The surface this nanobody covers is built mostly from helices, with a few loops at the edges, and it mixes charged side chains with aromatic and aliphatic ones. It belongs to a TetR-family transcriptional regulator from Campylobacterota. Every complex we look at is a computer model, and every binding outcome is a prediction drawn from such models, with nothing measured.

Here is the target: MNKQPTREKLLDITFDEVYIHGYSATSVDTILKKAGIPKGSMYHYFKGKKALVLTMVEERLFPKMDLFFNFEKEEEVSVTDALRKTFAAMSRNRPLVTYGCPLYRLMVELSPVDSEFDAMLSAKVTQMQKKAAALLLSGIESGEFSDTLDPEAFAAYLLNSTWGVLSLSPTLSSPRKFIQHSKFILETLKQY

And here is the starting nanobody: QVQLVESGGGLVQPGGSLRLSCVDSRSISDYLFRNWYRQAPGKERELVAALSSDGVPIYADSVKGRFTISRDNAKNTVYLQMRDLKPEDTAVYYCNLQYGLLSLGSPWGQGTQVTVSS

Predicted starting complex, target first:
Amino acid sequence: MNKQPTREKLLDITFDEVYIHGYSATSVDTILKKAGIPKGSMYHYFKGKKALVLTMVEERLFPKMDLFFNFEKEEEVSVTDALRKTFAAMSRNRPLVTYGCPLYRLMVELSPVDSEFDAMLSAKVTQMQKKAAALLLSGIESGEFSDTLDPEAFAAYLLNSTWGVLSLSPTLSSPRKFIQHSKFILETLKQY
Amino acid sequence: QVQLVESGGGLVQPGGSLRLSCVDSRSISDYLFRNWYRQAPGKERELVAALSSDGVPIYADSVKGRFTISRDNAKNTVYLQMRDLKPEDTAVYYCNLQYGLLSLGSPWGQGTQVTVSS
Repeated sequence: MNKQPTREKLLDITFDEVYIHGYSATSVDTILKKAGIPKGSMYHYFKGKKALVLTMVEERLFPKMDLFFNFEKEEEVSVTDALRKTFAAMSRNRPLVTYGCPLYRLMVELSPVDSEFDAMLSAKVTQMQKKAAALLLSGIESGEFSDTLDPEAFAAYLLNSTWGVLSLSPTLSSPRKFIQHSKFILETLKQY
Repeated sequence: QVQLVESGGGLVQPGGSLRLSCVDSRSISDYLFRNWYRQAPGKERELVAALSSDGVPIYADSVKGRFTISRDNAKNTVYLQMRDLKPEDTAVYYCNLQYGLLSLGSPWGQGTQVTVSS
């Protein structure tokens, strides 16, 4: 069971702590206690909390965003159907529905107050927006959507509204409400 | 407890093929993805391929067209078929079941070594 190197164990625990509690409320001492290692071992890998969290963002958070905000499609599948599948997969992701998007939550907390986090997190958001816009543009090129659709504007709308719904309190969130949100996005897209 | 067992690694010459297998002892369930990661010496662990519960594959750009992820639900097994292997594919390959966003409770296998050398 202890097949994971100490470094990887630290990153996994850090992701969960920061995702659940936020950056500011997460302490290195709590992470070390959960990992079962002394502080000296942590400093061998990371020079402090910020270095640990920056590395966790790159090696844990960003790969998860690529999985869950998937804007790829198979050749024979319409853009609308590809998006429907992605939204359906998100609705089955209980932590996503309960605690929201880890990227967006961290960005809201840290981007206004830390330029290094802001640069890293905003670059990822821009990448996600470009991928969504490219998917929508491919629908224009195939004739699925009218060329009156603005792919960049709609991609921003799609992501921002989805982050809004995912950021509601756990009491207000549910897989059903998330699917209702996705239905509105897809119906709006159909107007093109 | 869910236990994952990888197999199929080995030594192969450039241009060769291997098929990795990952068997899930518990059979199934409410997973979101079955993933393959790899970690080369001195490098970060990276996602190689993922297969959603709906059967949608996702590949890292470095392996698109050469690797194929698939599954056999009757055997609770996910496969990674690797073709046209290159020295840069040398790594320990890990399988992972991902139930959601949280890392805890998402089991990993022990890893299987793939070595591509001329």

Numbering runs sequentially along each chain, without an antibody scheme. At the outset, the binder's CDR3 lies across the target's Asp16, Tyr19, Lys64 and Pro95, while CDR1 and CDR2 reach the target's Leu67, Phe68 and Arg92. Every change is made in the binder, on the best design so far, which I call the parent.

We begin with glutamine 98 to glutamate in CDR3, and predicted affinity rises. The glutamine only grazes the target's Lys64, Leu67 and Phe68. Glutamate, nearly the same shape but negatively charged, forms a salt bridge with Lys64 and rests against Phe68. That charge pairing probably explains the gain, and this design becomes the parent.

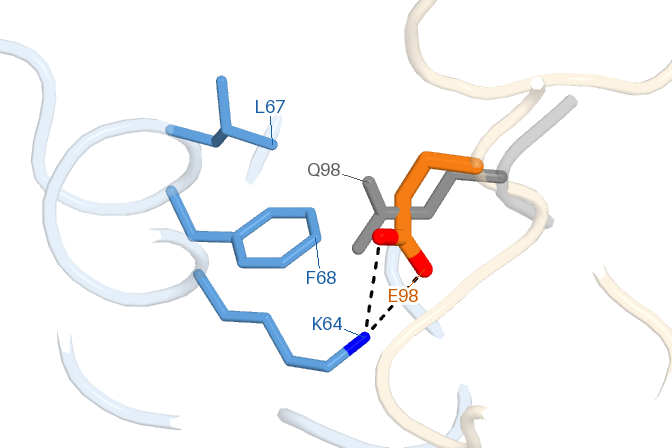
Glutamine 98 to glutamate, with the old side chain in gray, the new one in orange, and the target's Lys64, Leu67 and Phe68 in blue. Throughout, dashed lines are the polar contacts of just the one model drawn; some don't hold up in repeat predictions, and the text doesn't count them.

Leucine 104 to alanine, also in CDR3, is predicted to boost binding. Alanine gives up the leucine's packing against the target's Ile13 and Asp16 in this model, but keeps the backbone hydrogen bond to Asp16. In the binder's framework, Arg45 gains a salt bridge to the target's Glu8, and Trp108 a hydrogen bond to its Asp12. Perhaps less bulk lets the binder settle more comfortably. We keep the alanine.

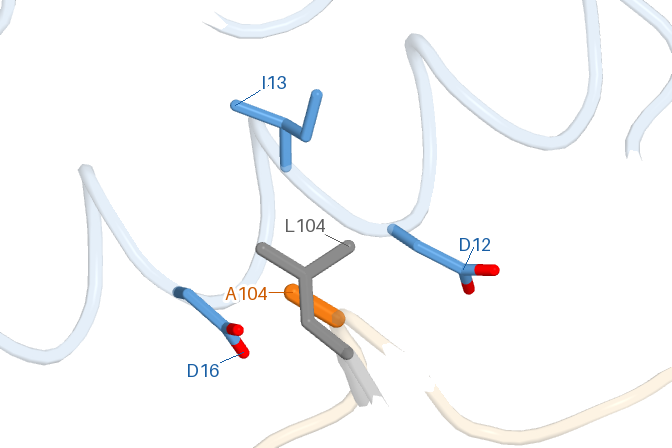
Leucine 104 to alanine, beside the target's Asp12, Ile13 and Asp16.

Next, glutamate 98 to valine with serine 103 to histidine gives a much poorer predicted binder. In the parent, both CDR3 residues engage the target's Lys64, the glutamate by charge and the serine by a hydrogen bond. Valine cannot form a salt bridge, and histidine may crowd the serine's spot. No reliable complex emerges, so either could be responsible, and the parent stays.

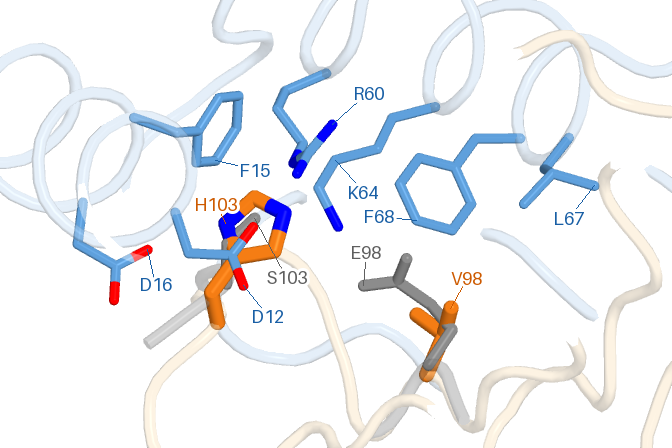
Glutamate 98 to valine and serine 103 to histidine, near the target's Asp12, Asp16, Lys64 and Phe68.

With isoleucine 58 to glycine in CDR2 and glutamate 98 to arginine, predicted affinity falls steeply. Glycine removes a side chain that lies against the target's Leu67 and Asn70, and arginine would bring a positive charge toward its Lys64. Both are plausible costs, but the model cannot place this binder with any certainty. We keep neither.

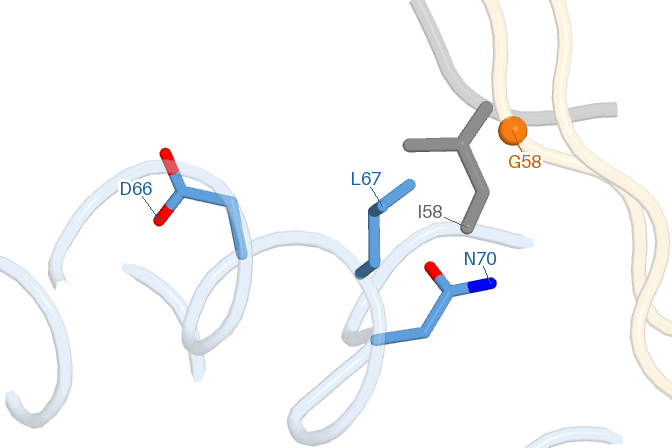
Isoleucine 58 to glycine, with the target's Asp66, Leu67 and Asn70.

Isoleucine 58 to histidine, paired with glycine 100 to tyrosine in CDR3, is predicted to be strongly deleterious. Histidine is a more polar partner for the target's Leu67, and tyrosine adds a large ring where glycine just skims the target's Lys64 and Phe68. Again there is no trustworthy arrangement to inspect, and the pair is dropped.

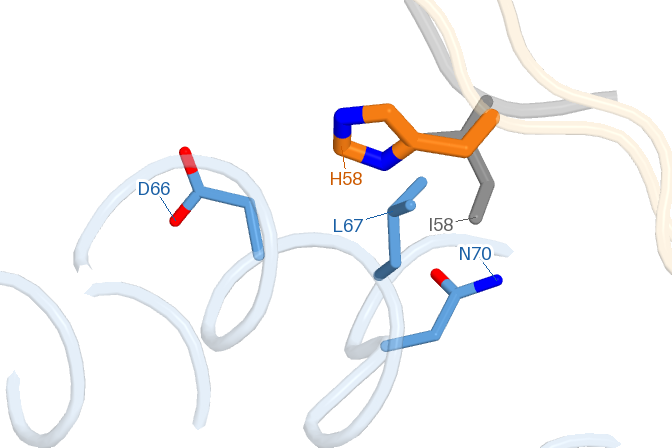
Isoleucine 58 to histidine, next to the target's Asp66, Leu67 and Asn70.

Two CDR3 changes, leucine 102 to isoleucine and serine 106 to methionine, are predicted to diminish binding. Isoleucine keeps the target's Tyr19 and trades its Asp16 for Pro95. Position 106 hardly reaches the target with either side chain, while the binder's Trp108 loses contact with the target's Arg60. These contacts don't single out a cause, and the parent stands.

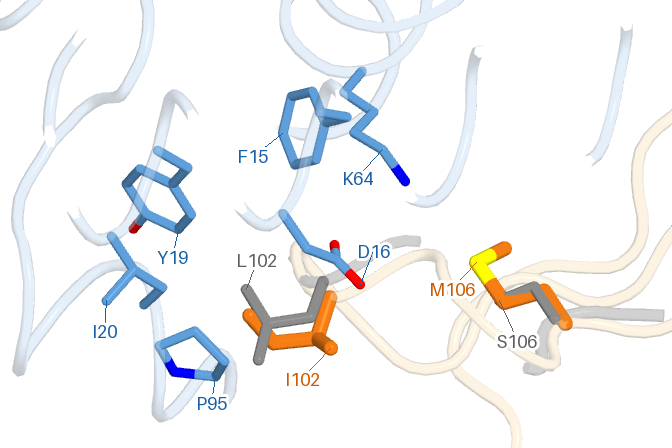
Leucine 102 to isoleucine and serine 106 to methionine, with the target's Asp16, Tyr19, Ile20 and Pro95.

Now take glycine 100 to methionine alone: predicted affinity decreases sharply. Where glycine makes little contact, methionine presses against the target's Phe68, Pro95 and Leu96. Yet the binder's framework residues Arg45, Leu47 and Trp108 lose contacts with the target's Glu59, Pro63 and Arg60, respectively. I infer that a large side chain here disturbs how the whole binder sits, which would fit the tyrosine design too. Glycine stays.

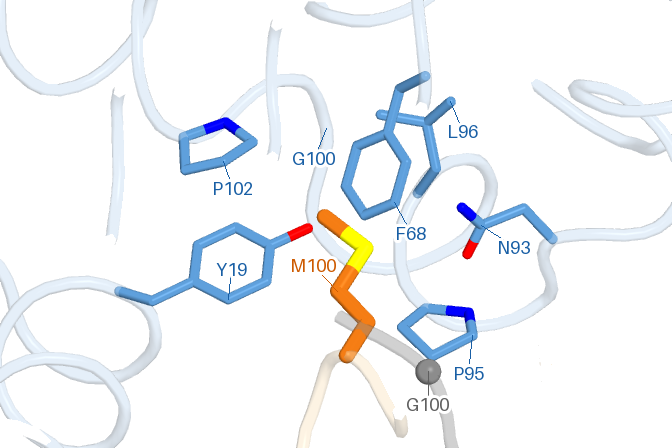
Glycine 100 to methionine, among the target's Phe68, Asn93, Pro95 and Leu96.

One position along, leucine 101 to methionine makes a better predicted binder. Leucine already sits among the target's Tyr19, Phe68, Pro95 and Pro102. Methionine retains these, extends its packing to Phe15, Lys64 and Leu96, and adds a backbone hydrogen bond to Asn93. Its longer reach probably fills this largely hydrophobic pocket more fully. This is our new parent.

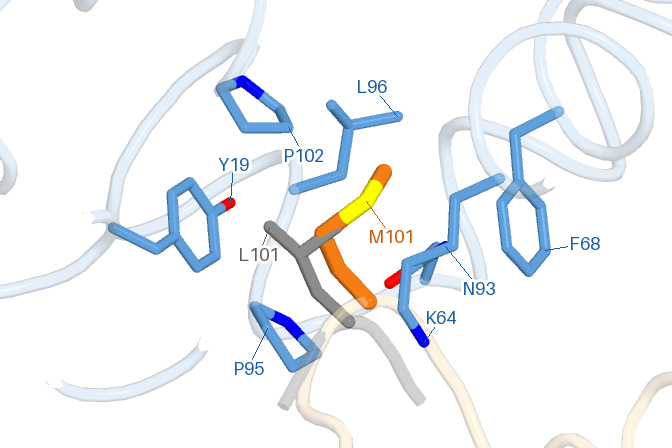
Leucine 101 to methionine, surrounded by the target's Tyr19, Lys64, Phe68, Pro95, Leu96 and Pro102.

Valine 56 to asparagine in CDR2, together with leucine 102 to phenylalanine, is predicted to be beneficial. Position 56 stays marginal here, brushing the target's Lys85 instead of Glu74. Phenylalanine keeps the leucine's contacts with the target's Asp16, Tyr19, Ile20 and Pro95 and also reaches Tyr99, although the binder's Met101 loses its bond to Asn93. A ring may suit this tyrosine-lined patch, but we cannot divide the credit. Both changes carry forward.

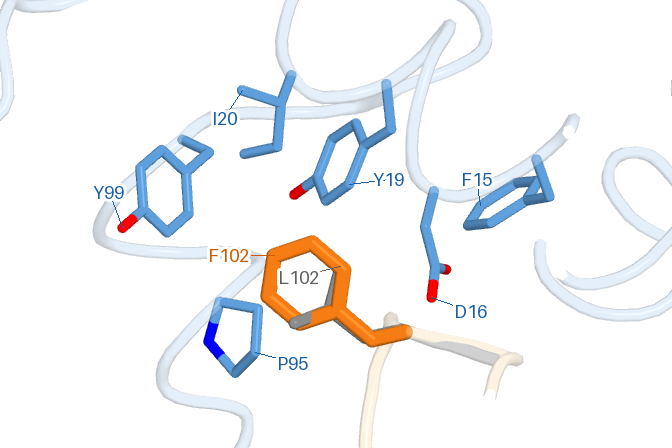
Leucine 102 to phenylalanine, with the target's Asp16, Tyr19, Ile20, Pro95 and Tyr99.

In CDR1 we change tyrosine 31 to aspartate and phenylalanine 33 to isoleucine, and predicted affinity increases. The tyrosine has no stable contact, whereas aspartate lightly touches the target from Arg92 to Pro95, a stretch whose arginines may welcome an acid. Isoleucine takes over the packing on the target's Leu67 and Phe68. The binder also shifts, and its Glu44 gains a salt bridge to the target's Arg7, while nearing the like-charged Glu8. The benefit could come from either change or the repositioning, and the pair joins the parent.

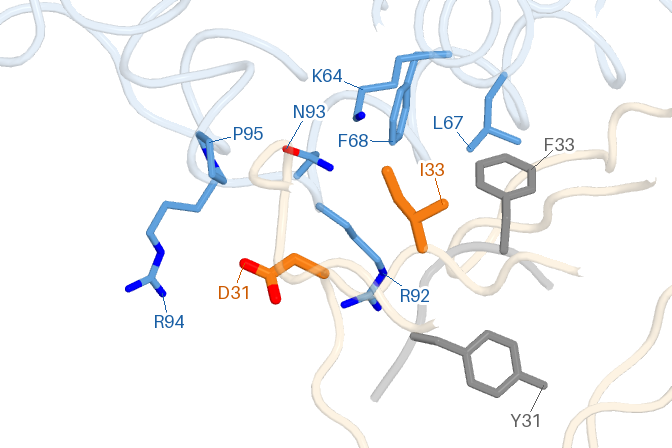
Tyrosine 31 to aspartate and phenylalanine 33 to isoleucine, facing the target's Leu67, Phe68, Arg92 and Arg94.

Serine 52 to lysine in CDR2, with methionine 101 to phenylalanine, is predicted to diminish binding severely. The small serine lies against the target's Leu67 and Phe68, and the methionine occupies the hydrophobic pocket. Both replacements add bulk, and no dependable complex forms to tell us which matters. The parent is retained.

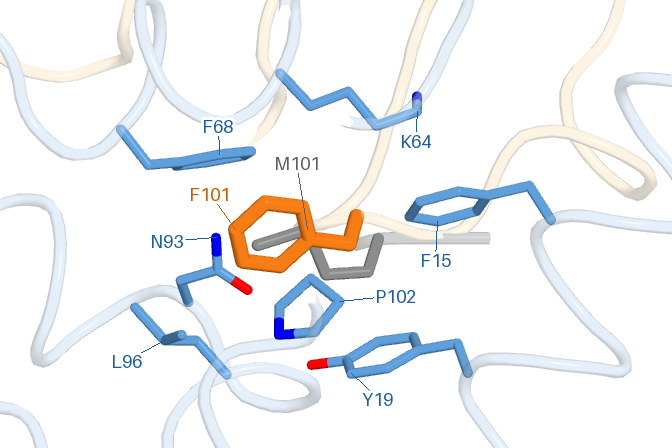
Methionine 101 to phenylalanine, with the target's Phe15, Tyr19, Phe68 and Leu96.

Combine isoleucine 58 to valine with methionine 101 to phenylalanine, and we get a poorer predicted binder. The shorter valine keeps the target's Asp66 and Leu67 but loses Pro63. Phenylalanine stays in the pocket, exchanging the target's Pro95 for Phe15 and Pro102. Lost packing at position 58 is a possible cause, though this pair alone cannot establish it. We set it aside.

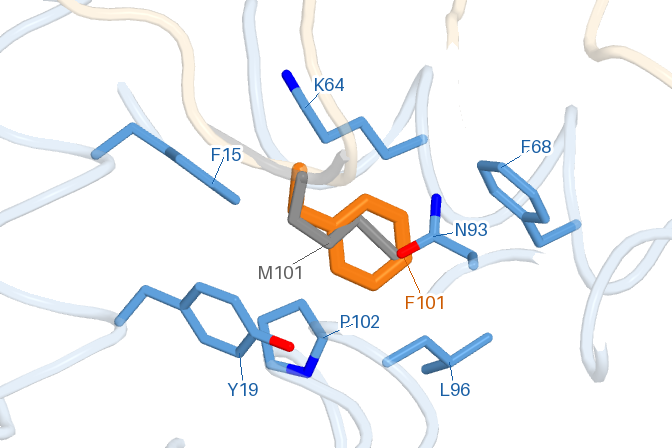
Methionine 101 to phenylalanine, near the target's Tyr19, Lys64, Phe68 and Pro102.

Proline 57 to threonine in CDR2, again with methionine 101 to phenylalanine, is predicted to be roughly neutral. Threonine loses the proline's backbone hydrogen bond to the target's Asn70, and the binder's Asn56 trades its bonds to Asn70 and Lys85 for one to the Leu67 backbone. Phenylalanine adds the target's Met65, Asn93 and Pro102. Gains and losses may cancel, and the parent remains.

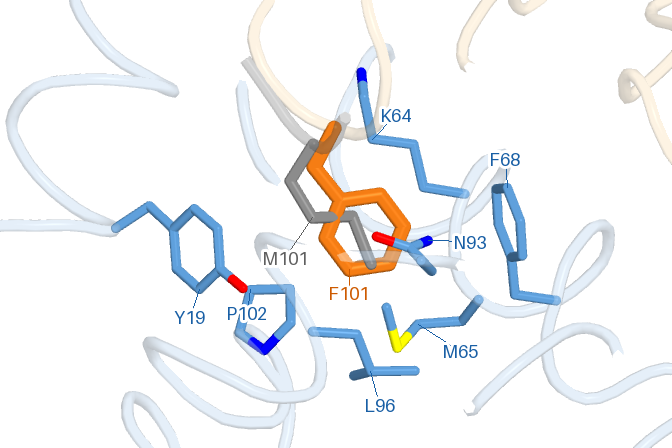
Methionine 101 to phenylalanine, beside the target's Tyr19, Met65, Phe68 and Asn93.

Methionine 101 to phenylalanine by itself leaves predicted affinity about level. The ring loses the target's Pro95 and picks up Phe15, Met65, Asn93 and Pro102, so the pocket seems to accept either side chain, with no reward for the extra contacts. That points toward Lys52 and Val58 as the liabilities in the earlier pairs. Methionine stays.

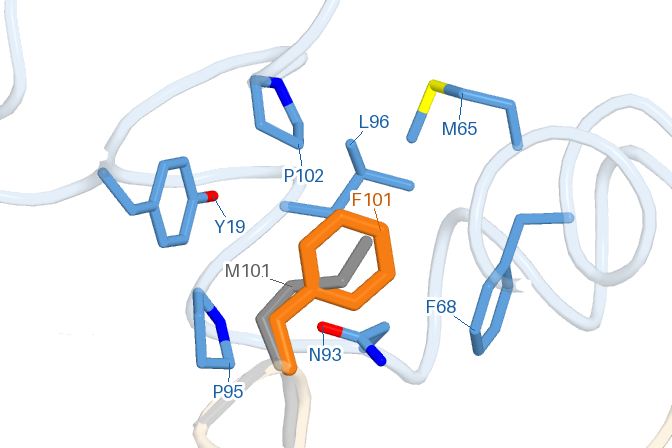
Methionine 101 to phenylalanine, amid the target's Tyr19, Met65, Phe68, Pro95 and Leu96.

Arginine 34 to leucine in CDR1, with serine 52 to lysine, sends predicted affinity far down. Neither residue at position 34 contacts the target consistently. Lysine still lies on the target's Leu67 and Phe68, but the binder's Pro57 and Gly100 lose backbone hydrogen bonds to the target's Asn70 and Asn93, and its Ile58 leaves Pro63. A few contacts gained elsewhere apparently fail to compensate, and we keep the parent.

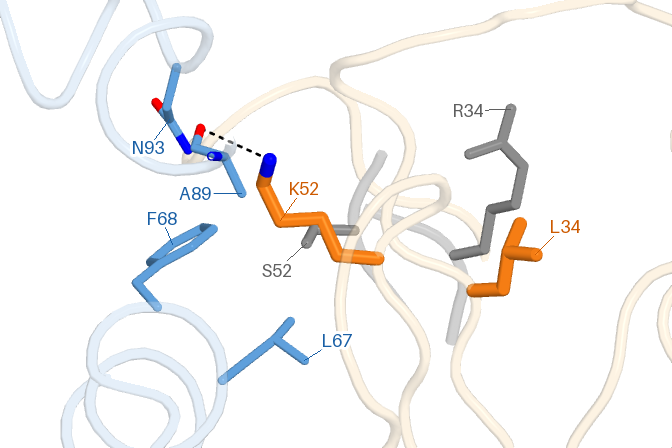
Arginine 34 to leucine and serine 52 to lysine, with the target's Leu67, Phe68, Ala89 and Asn93.

Serine 52 to lysine alone is predicted to be highly deleterious. The model finds no convincing complex, so this change suffices for a loss like those in both pairs containing it. A long, charged side chain probably fits badly where serine nestles against the target's hydrophobic Leu67 and Phe68. Serine stays.

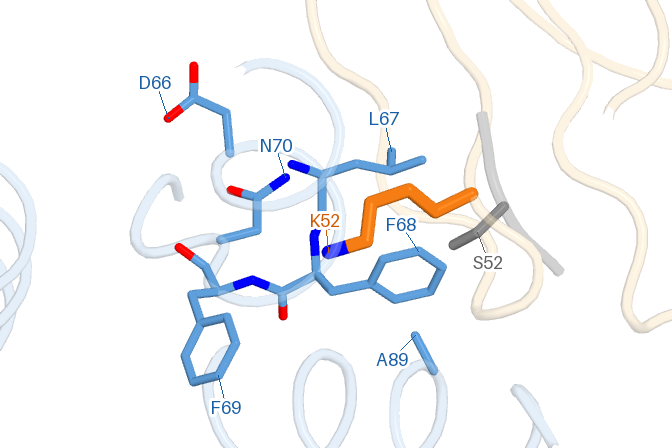
Serine 52 to lysine, laid onto the parent's pose, with the target's Asp66, Leu67, Phe68 and Asn70.

The best design overall is therefore the parent carrying Asp31, Ile33, Asn56, Glu98, Met101, Phe102 and Ala104. It is a far better predicted binder than the starting nanobody, and its interface is modelled with confidence.

Its sequence is: QVQLVESGGGLVQPGGSLRLSCVDSRSISDDLIRNWYRQAPGKERELVAALSSDGNPIYADSVKGRFTISRDNAKNTVYLQMRDLKPEDTAVYYCNLEYGMFSAGSPWGQGTQVTVSS

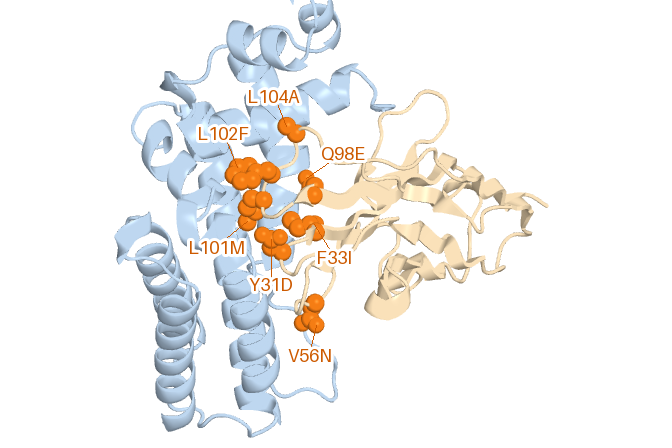
The whole final complex, with the target in pale blue, the binder in pale orange, and side chains that differ from the start as orange spheres.

So what does this target want from a binder? The predictions favor an interface centered on CDR3: an acid at position 98 for the target's Lys64, glycine at 100, and methionine or phenylalanine at 101 for the pocket lined by the target's Tyr19, Phe68 and Leu96. Phenylalanine at 102 fits against the target's Tyr19 and Tyr99, though it only appears alongside another change. Small residues at 103 and 104 hold the backbone against the target's Asp16.

Around that center, the favored design covers the target's Leu67 with isoleucines at 33 and 58 and a small serine at 52. Acids at binder positions 30 and 54 pair with the target's Arg92, and another at 44 with its Arg7. The predictions argue most clearly against bulk at 100 and lysine at 52. More tentatively, since those changes come only in pairs, they warn against giving up the acid at 98 or the isoleucine at 58.